How does a small helical protein grip a surface that mixes exposed hydrophobic side chains, open backbone groups and a cluster of arginines? Each asks for different chemistry, and any polar group buried along the way needs a partner to replace the water it loses. The target here is a Hedgehog/Intein (Hint) domain-containing protein from Alphaproteobacteria, and the binder is a 66-residue minibinder.

Target: MQEYPMSKMTTGRDAGLAPGARRNMQDHTGFAAIAQGACIMTLDGALPVEYLNPGDRIVTRSGAVRLQAVHAQMAQGPMIRVAPSSLGHDRPGHALLLTPDTPVLVRDWRAKVMFGAPQAMVAVSRLVDGDYVTRVSGEGLRSYTLEFDTAQVIYVDGVEVGCPAVMAEAAAAVA

Starting binder: MSSSEKGISEKIQEEFNQIVEEFEKNEDFDFEEVVEQLVALENKYDDHFDKVWELMRRYIERFFRR

The structures and binding effects that follow may be plausible, but all are computed and none is measured. Every substitution is made in the binder, and each variant is compared with the parent sequence, the best design so far.

## Position 36

Problem: What does E36N do in helix 2?

Solution: The predicted effect is positive, and this variant becomes the parent sequence. Glutamate packs on target G63 and hydrogen-bonds to the backbone of target A64. Asparagine gives up the packing but keeps the bond, suggesting that a shorter, uncharged side chain suits this stretch of backbone.

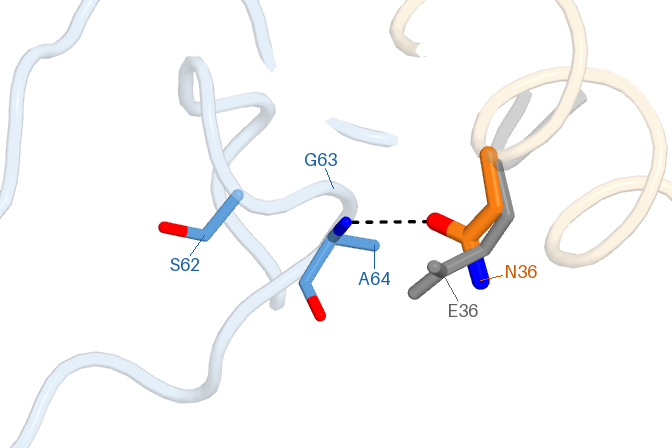
E36N beside target S62, G63 and A64, with the old side chain gray, the new one orange and target residues blue. The close-ups each come from a single predicted structure, whose polar contacts are dashed; the text counts only contacts that most of the models share.

## Position 57

Problem: How does R57V fare in the binder's helix 3?

Solution: Its predicted effect is negative. Both side chains pack on target M41, so the contacts do not explain the loss. Valine's weaker preference for helices may contribute.

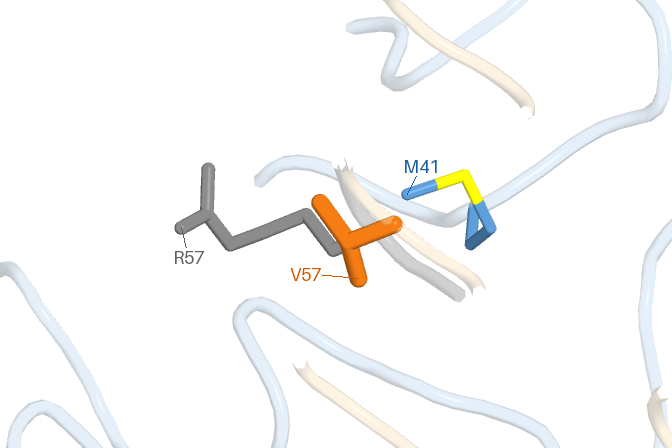
R57V next to target M41.

## Histidine at 49

Problem: What follows from F49H in helix 3?

Solution: The effect is predicted to be negative. Phenylalanine packs on target R91, R107, Y155 and E160. Histidine hydrogen-bonds to E160 but packs only on R107, and binder E42 loses its salt bridges to target R61 and R107. The smaller, more polar ring seems to fill this space poorly.

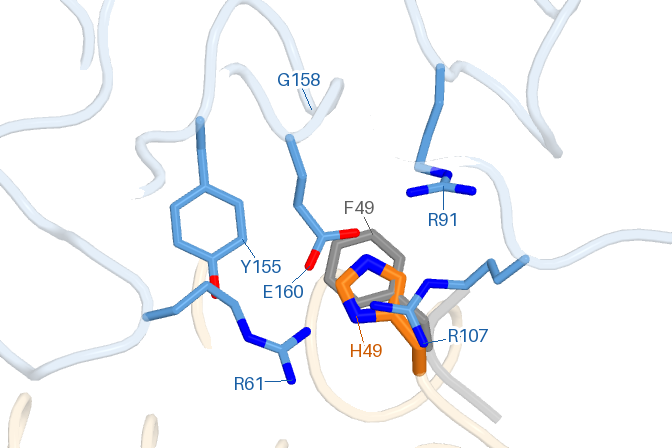
F49H among target R61, R91, R107, Y155, G158 and E160.

## Position 53

Problem: What does W53Y change, one turn further along?

Solution: The predicted effect is neutral, so tryptophan stays. Tyrosine keeps the packing on target Y155 and G158 but loses it on M41 and R91. Apparently a smaller aromatic covers enough of this patch.

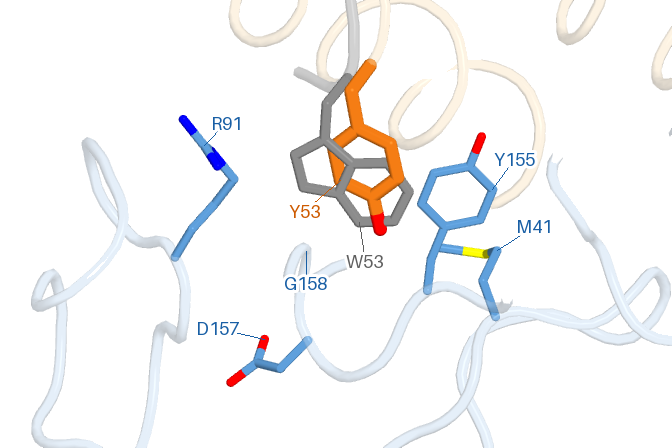
W53Y with target M41, R91, Y155, D157 and G158.

## Tyrosine at 49

Problem: How does F49Y compare with the parent sequence?

Solution: Its predicted effect is negligible, and phenylalanine remains. Tyrosine preserves all the packing and adds a hydrogen bond to the backbone of target G158. That bond may only repay the cost of removing water from the hydroxyl.

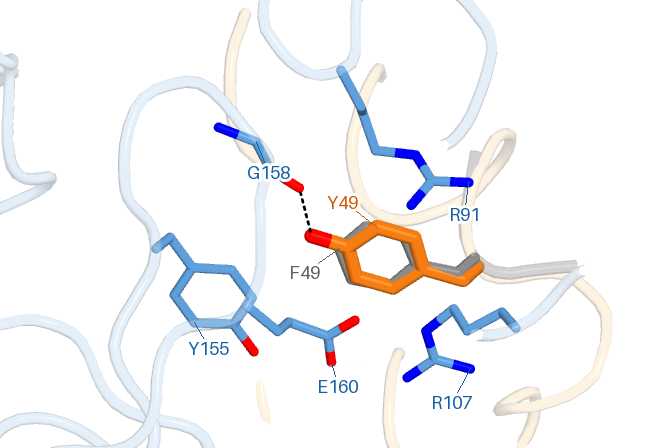
F49Y among target R91, R107, Y155, G158 and E160.

## Position 46

Problem: What happens with D46H, in the loop between helices 2 and 3?

Solution: The predicted effect is negative. Aspartate forms salt bridges with target R61 and R107 and a hydrogen bond with Q119. Histidine retains only the bond from the binder's backbone to R107, probably because it lacks the negative charge that attracts these arginines.

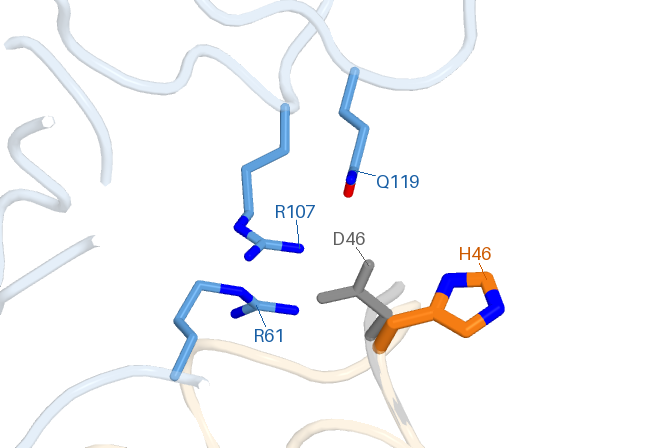
D46H facing target R61, R107 and Q119.

## Position 50

Problem: What does D50S do early in helix 3?

Solution: This substitution has a negative predicted effect. The salt bridge to target R91 becomes an ordinary hydrogen bond. Binder E42 also loses its bridges to target R61 and R107, though it gains packing on Y155. Weaker charge pairing is the likely cost.

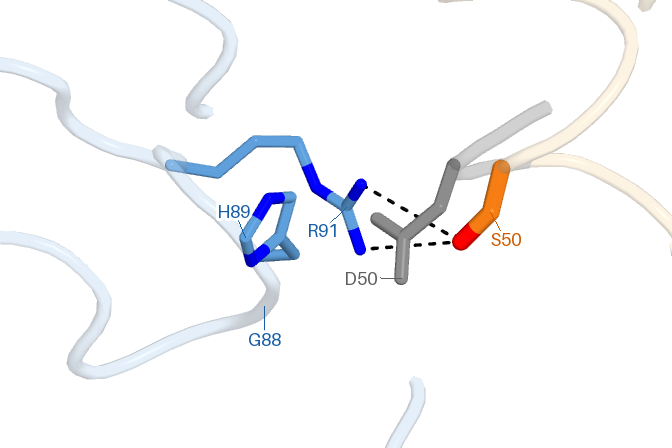
D50S near target G88, H89 and R91.

## Position 64

Problem: How does F64Y fare in the binder's tail?

Solution: The predicted effect is neutral, and the substitution is not kept. Either ring packs on target L43 and D44, and the hydroxyl finds no new partner.

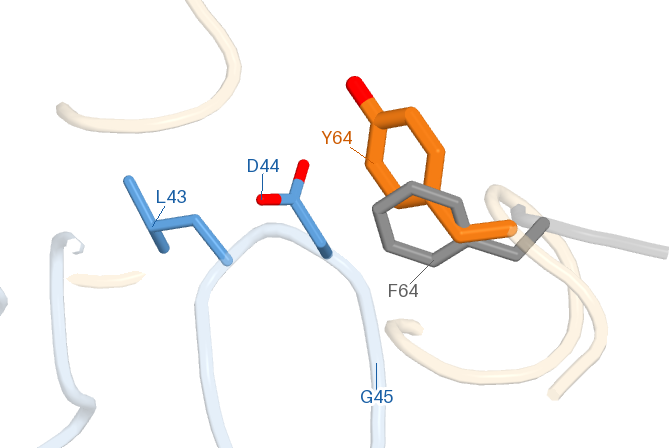
F64Y against target L43, D44 and G45.

## Positions 32, 57 and 64

Problem: What does E32Q+R57M+F64Y do?

Solution: Together, their predicted effect is negative. Glutamine still packs on target L43 and A64, but the salt bridge to target R57 becomes a hydrogen bond. Binder M57 keeps the contact with target M41, and binder Y64 extends its packing to target G45. Since F64Y alone is neutral, the other substitutions are likelier causes, but neither is isolated.

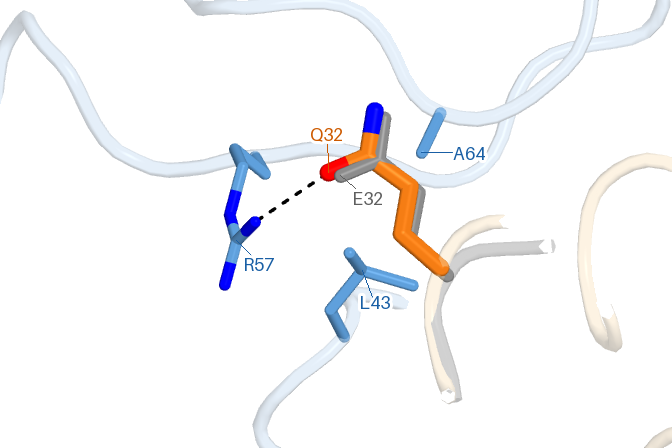
E32Q beside target L43, R57 and A64.

## Positions 21, 31 and 43

Problem: What comes of E21S+F31K+N43H?

Solution: The predicted effect is positive, making this the new parent sequence, with N36 retained. Position 21, in helix 1, has no lasting target contact before or after. Lysine at 31 packs on target L43, as phenylalanine does, and adds a hydrogen bond to its backbone. Histidine at 43 keeps asparagine's hydrogen bonds to the backbone and side chain of target R61 and also packs against it.

Elsewhere, binder V35 gains contact with target A64, while binder F64 loses contact with target D44. Combining packing with hydrogen bonding plausibly helps, but no single substitution can take the credit.

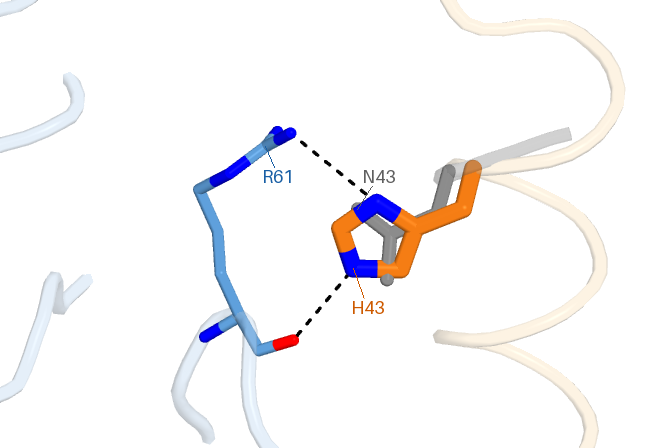
N43H alongside target R61.

## Glycine at 49

Problem: How does the new parent sequence respond to F49G?

Solution: The predicted effect is negative. All the ring's packing disappears, leaving a backbone hydrogen bond to target R91. Binder E42 gains a hydrogen bond to target Y155, while binder H43 loses one to target R61. The missing ring probably leaves a gap, and glycine may also loosen the helix.

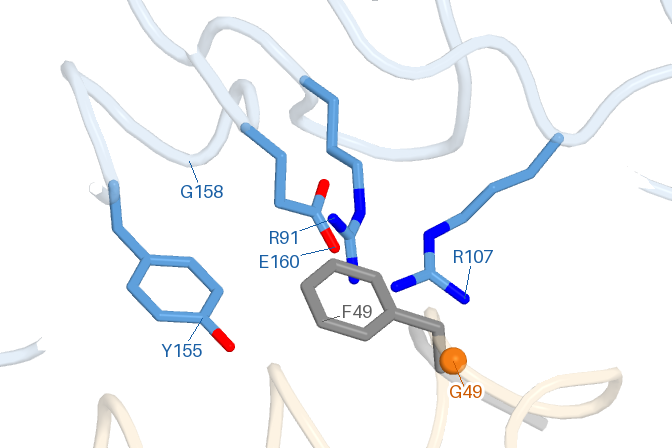
F49G among target R91, R107, Y155, G158 and E160.

## Positions 39, 49 and 60

Problem: What does V39T+F49H+I60S do?

Solution: The predicted effect is strongly negative. Threonine keeps valine's contact with target R61 but loses G63. Histidine packs on target R91 and R107 but not Y155 or E160, and serine only grazes target M41, where isoleucine packs. Among other shifts, binder R57 leaves target M41 and binder E42 loses its bridge to target R107. Making several hydrophobic positions polar probably compounds the damage, though each one's share is unknown.

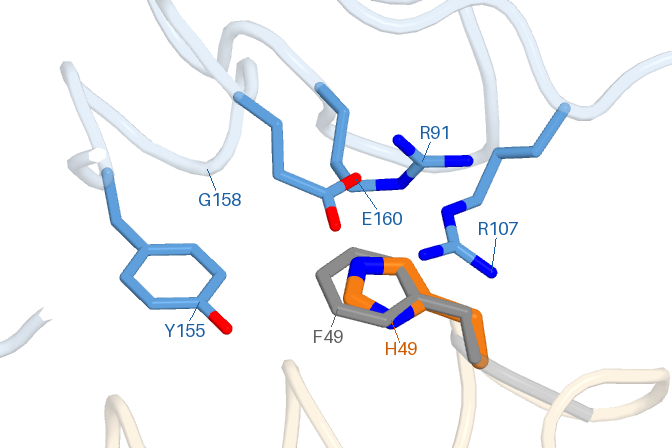
F49H with target R91, R107, Y155, G158 and E160.

## Position 39

Problem: How does V39Q fare in helix 2?

Solution: Its effect is predicted to be negative. Glutamine hydrogen-bonds to target Y155 and the T60 backbone, and packs on R61 and Y155. However, valine's contact with target G63 disappears, as does a hydrogen bond from binder H43 to target R61. A compact nonpolar group seems to fit better, despite making no hydrogen bonds.

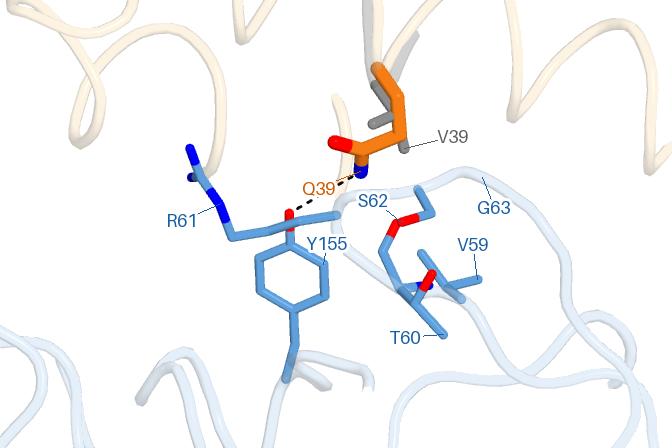
V39Q near target V59, T60, R61, S62, G63 and Y155.

## Position 53 revisited

Problem: What does W53Y do in the current parent sequence?

Solution: Again the predicted effect is neutral, and tryptophan stays. Tyrosine now packs on target M41, Y155 and G158 and hydrogen-bonds to the G158 backbone, while binder M56 reaches target V59. These gains may offset the lost contact with target R91.

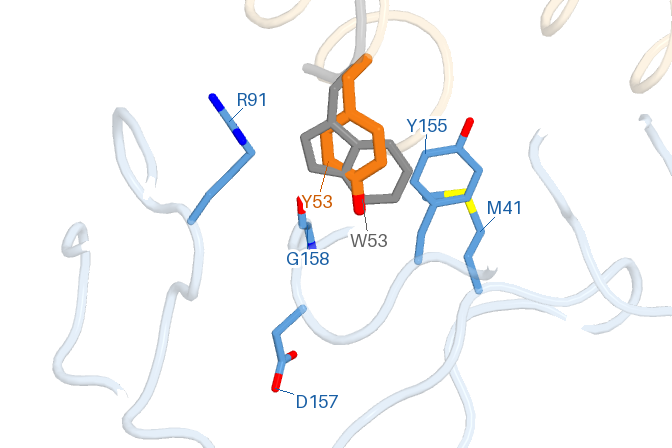
W53Y with target M41, R91, Y155, D157 and G158.

## Positions 43, 64 and 65

Problem: What follows from H43E+F64I+R65H?

Solution: The combination has a negative predicted effect. Glutamate loses all of histidine's contacts with target R61, despite its complementary charge. Isoleucine packs on target G45 instead of L43, and histidine at 65 loses arginine's faint touch on target D44. Binder F63 moves onto target L43 as binder K31 stops packing there. The lost hold on R61 is a plausible cause, but it is not tested alone.

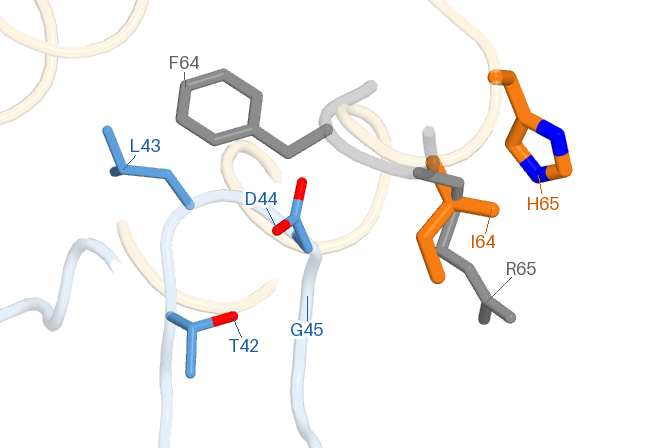
F64I and R65H beside target T42, L43, D44 and G45.

## Position 65

Problem: What does R65A do in the tail?

Solution: The predicted effect is negligible, so the parent sequence stands. Arginine only brushes target D44, and alanine brushes D44 and G45, suggesting that this side chain contributes little.

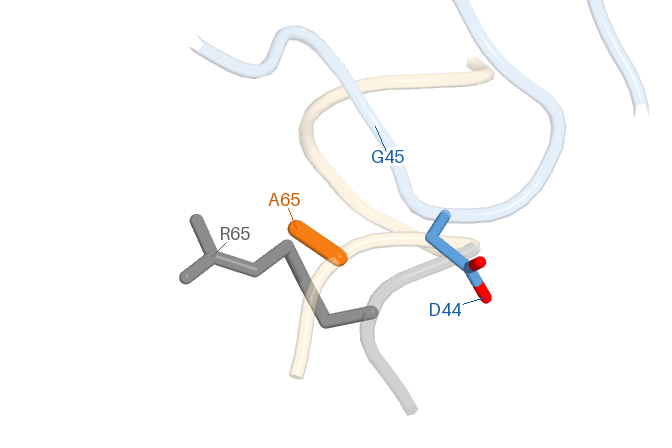
R65A near target D44 and G45.

## What this target wants

The best design carries E21S+F31K+E36N+N43H. It is predicted to be far better than the start, with a confidently modelled interface.

Final binder: MSSSEKGISEKIQEEFNQIVSEFEKNEDFDKEEVVNQLVALEHKYDDHFDKVWELMRRYIERFFRR

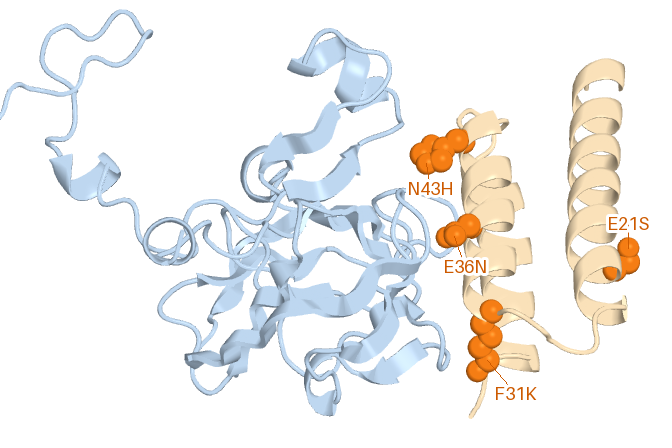
The final complex, with the target pale blue, the binder pale orange and side chains that differ from the start as orange spheres.

The predictions favor acids at binder positions 46 and 50, facing target R61, R107 and R91. Binder E42 joins this network, and binder E32 pairs with target R57. Positions 49 and 53 suit large aromatics against target Y155 and its neighbors: phenylalanine or tyrosine at 49, tryptophan or tyrosine at 53.

Along helix 2, the favored pattern is asparagine at 36 for the target's A64 backbone, compact valine at 39 and, as part of a combined change, K31 on target L43 and H43 on target R61. Binder V35 and F64 also cover target L43, while binder R57 and I60 cover target M41. Position 64 accepts tyrosine, and 65 accepts alanine.

The predictions argue against removing the acids at 46 and 50, putting histidine or glycine at 49 or valine at 57, and trading snug nonpolar packing for polar side chains merely to add hydrogen bonds.